Designing a minibinder against a phage tail assembly protein

A methionine stands out on the helical surface of this phage tail assembly protein from Nitrobacteraceae. Its long, flexible side chain belongs to a nonpolar patch with charged residues nearby. The structures and effects discussed here come from computation and have not been confirmed by experiment.

Target: MTNQTTTFTPTEPIAYNDKTYPALTLHKMKAKDLVAADLVTGETRKSFAIIASMAGVPIGVVEDLDIDDFERLSEVAAPLMGKSARAAIKAAKEKTAE

Starting binder, 84 residues: DELKEELEELIEEVDEDDEELQFVVAALAAQAGVPPSNPRVRRRARAFSGIPGPLQFIIVMALARRNKKNRRRIRRIAIRLFAQ

A model of the two together, with the target as the first chain:
């Protein structure tokens, strides 16, 4: 199934450009989402751009998240970023059930 | 060099049993250009091979949440290293 989406709800709705974003719904990462990274500089801002593109929102919405919510969003986004990202997460969690 | 020193301190404090922290440190070490000396860390660094830097940052932040003891240090180091 290639139509995986996941909804992330920030602690408080995000107000940006006269709109309120109560939740972000992320699609599985596509090549166009990586192109969004080319529009900004810096690895951190490129990360924001990719997630914003996956959610279909302006980058400012992601930039306005508090850091704890960004970590929660990152947990949601990482499995959607392809087999290599899922494999890395799985490797990190391997034998950590103890 | 302040960031590298802080990262090296974290590498030294990593418990053998904290595999998630070893993984996070491997990603940070790769970004900083510090070769991992720990064989388990080096093996985990291979899992990051070929993953673009911005995606590595997202994965590190996702994993940092699971390590309450070092969460703030990991956040600080990752943000500074990936912001360049």
């Amino acid at each position: 199934m290639t139509n995986q989406t996941t909804t992330f709800t920030p602690t408080e709705p995000i107000a940006y450009n006269d709109k309120t974003y109560p939740a972000l719904t992320l699609h599985k990462m596509k090549a166009k989402d990586l192109v969004a990274a080319d529009l900004v500089t810096g690895e951190t801002r490129k990360s924001f751009a990719i997630i914003a593109s996956m959610a279909g929102v302006p980058i400012g919405v992601v930039e306005d998240l508090d850091i704890d919510d960004f970590e929660r969003l990152s947990e949601v986004a990482a499995p959607l970023m392809g087999k290599s990202a899922r494999a890395a997460i799985k490797a990190a969690k391997e034998k950590t059930a103890e | 060099d302040e960031l590298k020193e802080e990262l090296e301190e974290l590498i030294e404090e990593v418990d053998e049993d904290d595999e998630e922290l070893q993984f996070v440190v491997a990603a940070l070490a790769a970004q900083a250009g510090v070769p991992p000396s720990n064989p388990r860390v080096r093996r985990r660094a291979r899992a990051f091979s070929g993953i673009p830097g911005p995606l590595q940052f997202i994965i590190v932040m996702a994993l940092a949440r699971r390590n309450k003891k070092n969460r703030r240090r990991i956040r600080r180091i990752a943000i500074r290293l990936f912001a360049q």

The methionine is target M81, and binder L55, I58 and I59, all in helix 4, rest against it. Binder helix 5 brings arginines to target D68 and E71, while helices 2 and 3 meet the target's C-terminal end. Each mutant is made from the best design so far, called the template, and compared with it.

The first mutant carries E19→P in helix 2, and the predicted effect is positive. The glutamate touches only target K95, whereas proline lies along K93, E94 and K95. Binder D17, E20 and R44 gain polar contacts in the same region, although a few contacts elsewhere go. Proline's restricted backbone may help seat the target's tail. This mutant becomes the template.

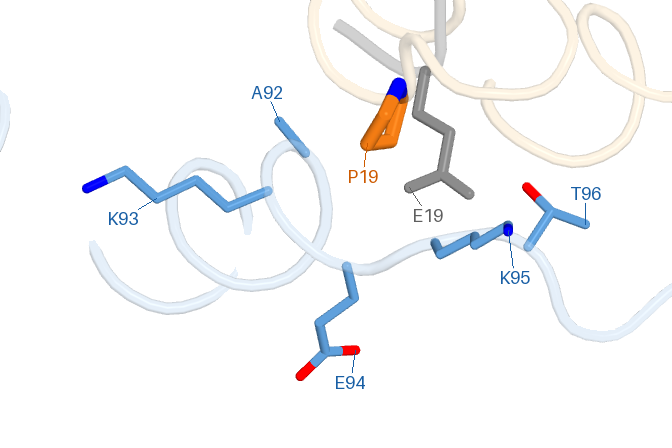
E19→P beside target K93, E94 and K95, with the old side chain gray, the new one orange and target residues blue. Only one of the repeated predictions is pictured each time, with dashes for its possible hydrogen bonds; the discussion ignores those that don't recur across predictions.

R44→L/I58→P ranks worse and is dropped. In helix 3, leucine cannot replace the arginine's hydrogen bonds to the backbone of target A91 and E94. In helix 4, proline keeps target S47, I51 and M81 but loses S74 and A78, and it may distort the helix because it lacks an amide hydrogen. Either mutation could be responsible.

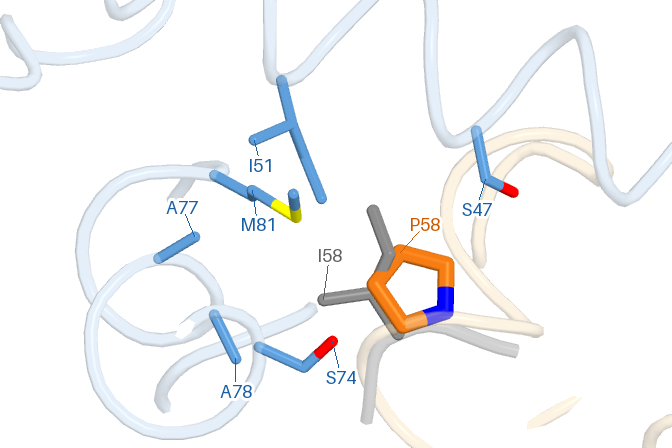
I58→P among target S47, I51, S74, A78 and M81.

For P19→E/I59→Y/M61→I the predicted effect is negative, so the template stays. The restored glutamate forms a salt bridge with target K93 but lets go of E94 and K95. In helix 4, tyrosine trades target A85 for A78 and I89, and the isoleucine at 61 leaves target I67 and F70. Undoing the proline probably accounts for some of the loss.

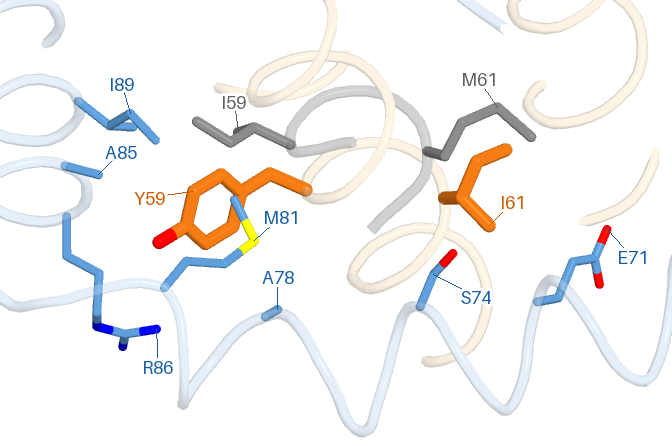
I59→Y and M61→I with target E71, S74, A78, M81 and I89.

I59→Q, made alone, ranks worse and is discarded. Isoleucine sits against target M81 and A85, while glutamine only grazes these and their neighbors A78 and I89. All are nonpolar, so the likely problem is an amide with no side chain to hydrogen-bond to.

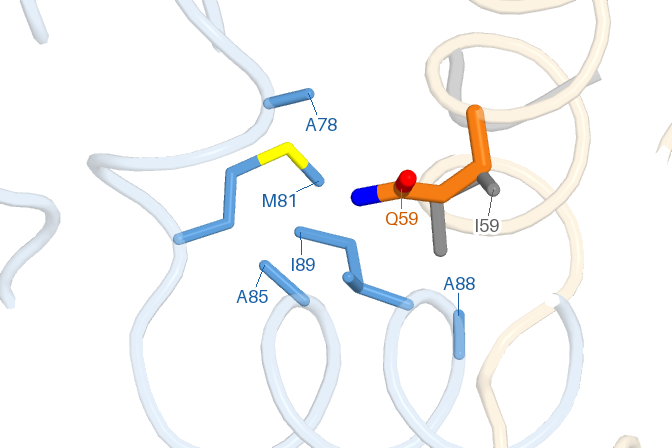
I59→Q facing target A78, M81, A85 and I89.

With I58→V the ranking is essentially unchanged. Valine, one carbon smaller, no longer reaches target S47 but still meets I51, S74, A78 and M81. The extra carbon appears dispensable, though the template keeps its isoleucine.

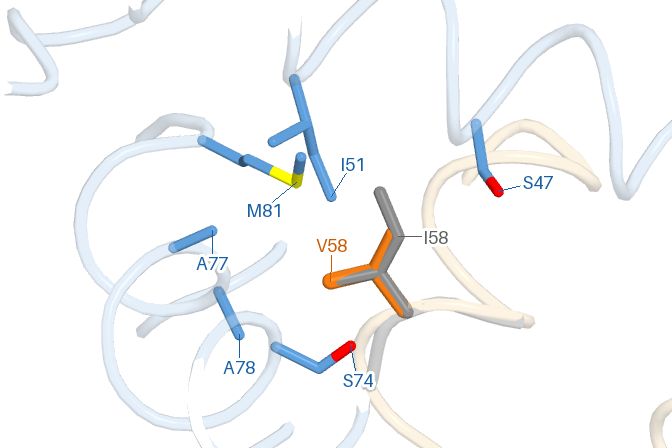
I58→V with target S47, I51, S74, A78 and M81.

L55→I/A83→S ranks better, and both mutations are carried forward. Isoleucine at 55 stays on target M29 and M81 while giving up I50. At the end of helix 5, alanine can hydrogen-bond to target T44 only through its backbone, whereas serine brings a hydroxyl and also bonds to T44. That polar pairing may help, but its share cannot be separated from the change of shape at 55.

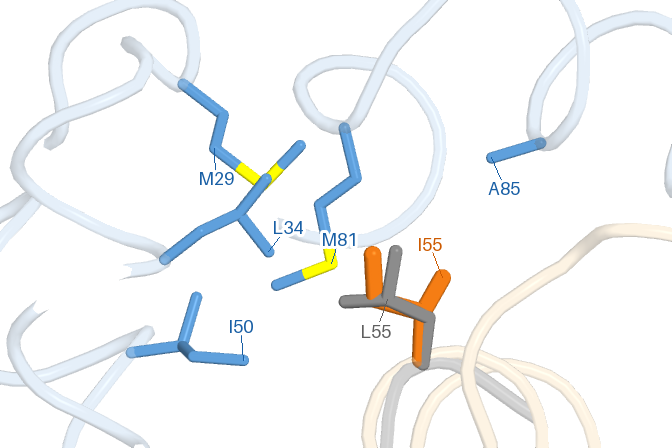
L55→I near target M29, I50 and M81.

The predicted effect of P39→A, in helix 3, is neutral. Neither residue makes lasting contact with the target, and the proline is retained.

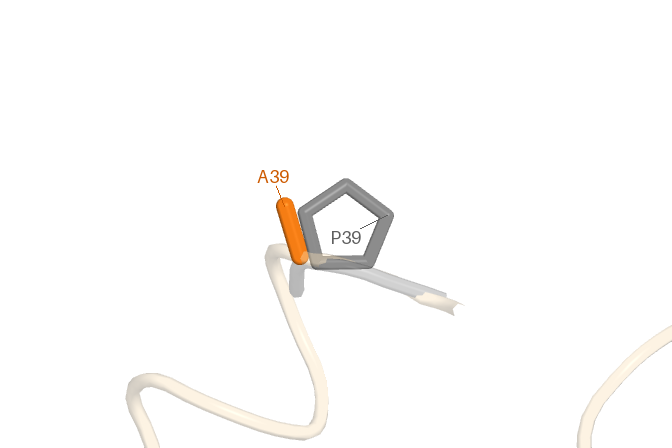
P39→A, with no target residue near enough to draw.

R46→Y/F57→I ranks far worse and is rejected. Binder R46, in helix 3, only brushes target E98, and tyrosine finds no stable partner. In helix 4, F57 spans target T44 and F70, but isoleucine touches E43 and S47 instead. Loss of packing between the two aromatic rings is a plausible cause, although the mutation at 46 may contribute.

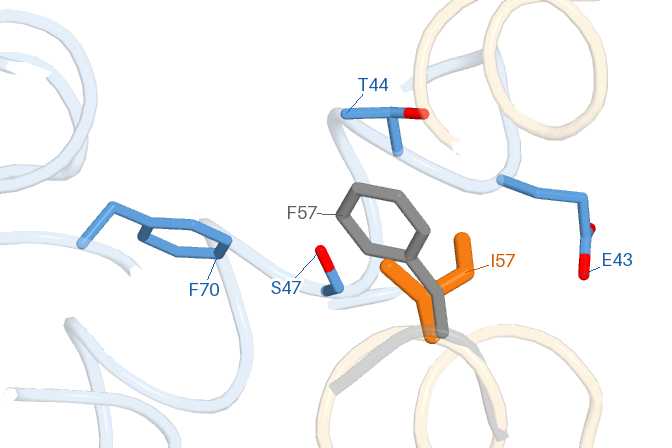
F57→I with target E43, T44, S47 and F70.

R43→K/I51→L/F57→N has a negative predicted effect and is not kept. Binder K43 in helix 3 settles against target T96, and binder L51, in the loop before helix 4, adds target A85 to its contact with S84. Asparagine at 57, however, loses target T44 and F70, and binder S83 loses its hydrogen bond to T44. Suspicion again falls on removing the ring, though that change is not isolated.

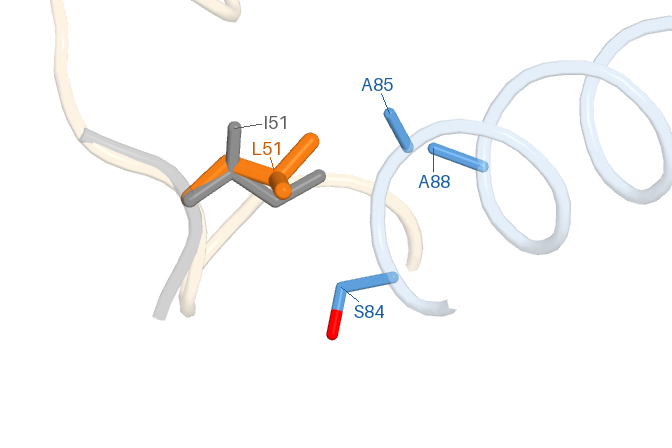
Binder I51→L beside target S84, A85 and A88.

D17→G/I58→T/L81→I ranks about level with the template, which stays. Glycine removes a binder loop's salt bridge to target K95, and binder position 81 is off the interface either way. Threonine at 58 gives up target I51 but keeps S74, A78 and M81 and hydrogen-bonds to S47. A polar group may be tolerable here because it finds a partner.

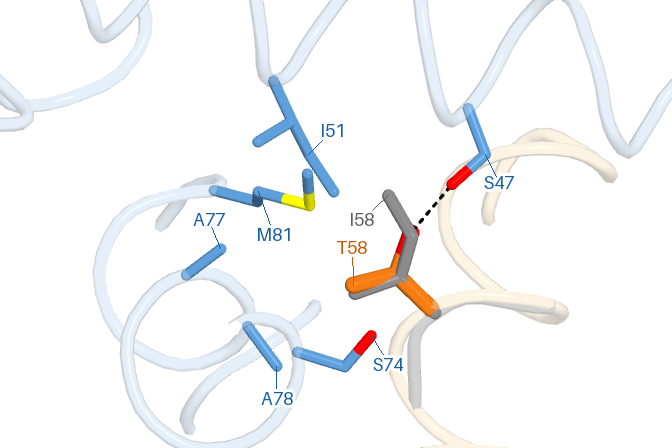
I58→T among target S47, S74, A78 and M81.

V24→I/G53→A/I58→V ranks better and becomes the template. Early in helix 4, alanine rests on target E43, which glycine hardly reaches, and neighboring binder P54 picks up target I50. Valine at 58 retains target S74, A78 and M81, while position 24 in helix 2 makes no steady target contact. Since I58→V alone is neutral on an earlier template, the gain may come from alanine's added contact and helix preference, or from packing within the binder at 24.

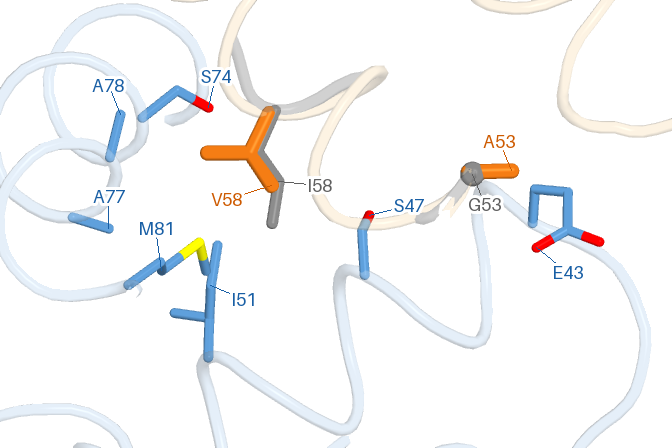
I58→V and G53→A with target E43, S47, S74, A78 and M81.

For the binder loop mutation I51→V, the predicted effect is positive, and the valine is adopted. Both side chains lie against target S84, and binder R43 loses its contacts with target T96 and E98. The contacts do not explain this improvement.

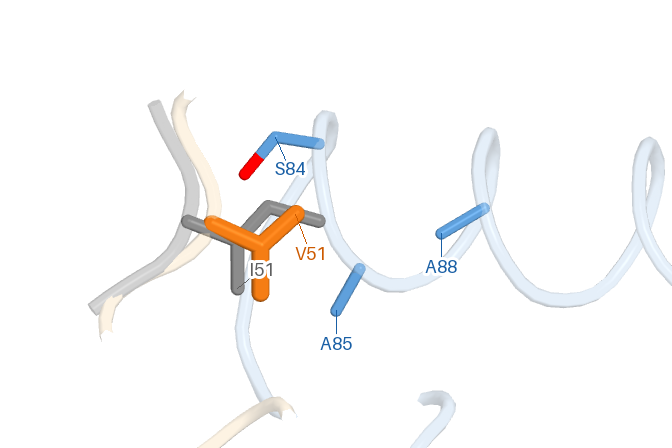
Binder I51→V beside target S84, A85 and A88.

I59→Y/M61→I, now with P19 in place, ranks far worse and is set aside. Tyrosine keeps the isoleucine's current partners, target A85 and I89, and adds a hydrogen bond to the backbone of A78. Isoleucine at 61 keeps target F70 but exchanges I67 for E71 and S74. Farther off, binder E20 and R44 lose hydrogen bonds to target A92 and A91. The bulky ring, the shorter reach at 61, or both may disturb the fit. A new hydrogen bond does not guarantee a better design.

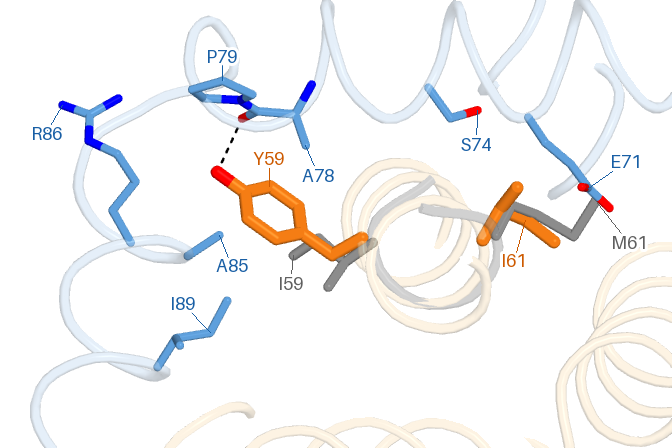
I59→Y and M61→I with target E71, S74, A78, A85 and I89.

D17→G alone makes no appreciable difference to the ranking. In this template the aspartate already lacks a steady target contact, and glycine makes none, so there seems little to lose. D17 stays.

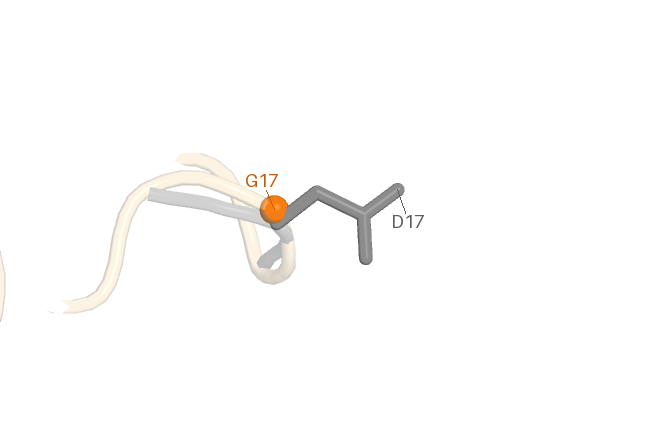
D17→G, with no target residue within drawing range.

V41→I/G50→K/N70→K ranks better, and all three mutations enter the template. Binder positions 41, in helix 3, and 70, in a loop, stay off the target, and loop position 50 only skims target S84 before and after. Binder R66 no longer sits close to the like-charged target K93. Less repulsion might help, but the mutated residues' own contacts offer no explanation.

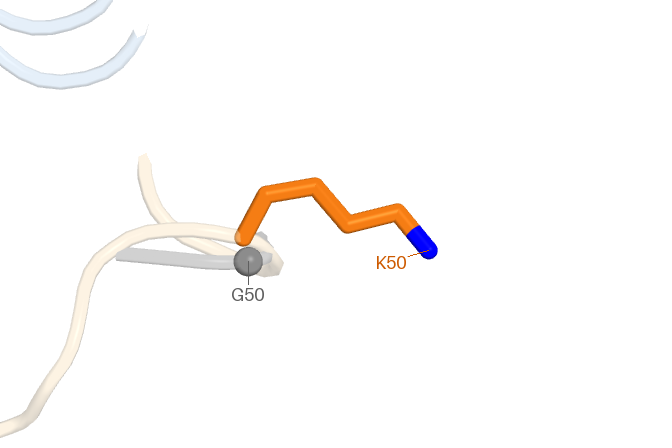
G50→K, with no target residue close enough to show.

The predicted effect of D17→G/A27→G/A47→I is strongly negative, and the template stands. Binder positions 17 and 27 have no steady target contact. Isoleucine at 47, in helix 3, presses on target A88, which alanine scarcely meets, while binder P19 and E20 lose target K93 and R44 loses its bond to target E94. As D17→G alone is neutral on the previous template, the likelier causes are glycine destabilizing helix 2 or added bulk at 47 displacing the target's tail.

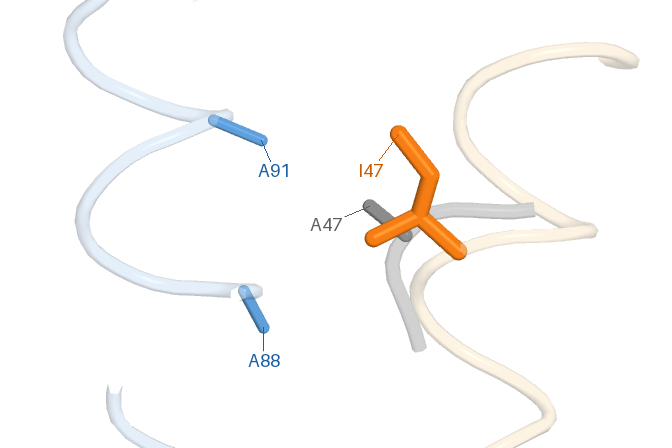
A47→I next to target A88 and A91.

The best design overall carries E19→P/V24→I/V41→I/G50→K/I51→V/G53→A/L55→I/I58→V/N70→K/A83→S. It ranks far better than the start, and its interface is predicted with confidence.

Final binder: DELKEELEELIEEVDEDDPELQFIVAALAAQAGVPPSNPRIRRRARAFSKVPAPIQFVIVMALARRNKKKRRRIRRIAIRLFSQ

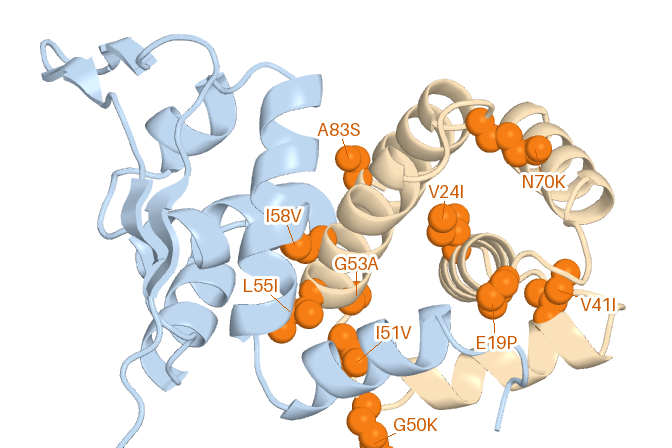
The final complex, with the target pale blue, the binder pale orange and side chains that differ from the start as orange spheres.

The predictions favor a nonpolar face on binder helix 4. A53 and P54 lie against target E43, I55 and V58 meet target M81, and I59 covers target A85 and I89. Position 58 accepts isoleucine, valine and apparently threonine. An aromatic ring at 57 and methionine at 61 appear to suit the patch around target F70 and I67, although neither is changed alone. In the preceding loop, valine is preferred to isoleucine at 51.

Around this core, the favored design holds the target's tail with binder P19 and with hydrogen bonds from E20 and R44 to the target backbone. Binder R65, R71 and R75 pair with the acidic target residues D68, E71 and E75, though no mutant tests them, and binder F82 and S83 hydrogen-bond at target T44. The predictions argue directly against glutamine at 59. From combined mutations, they also caution against proline at 58, tyrosine at 59 with isoleucine at 61, loss of F57 or R44, and glycine at 27 with a bulkier residue at 47.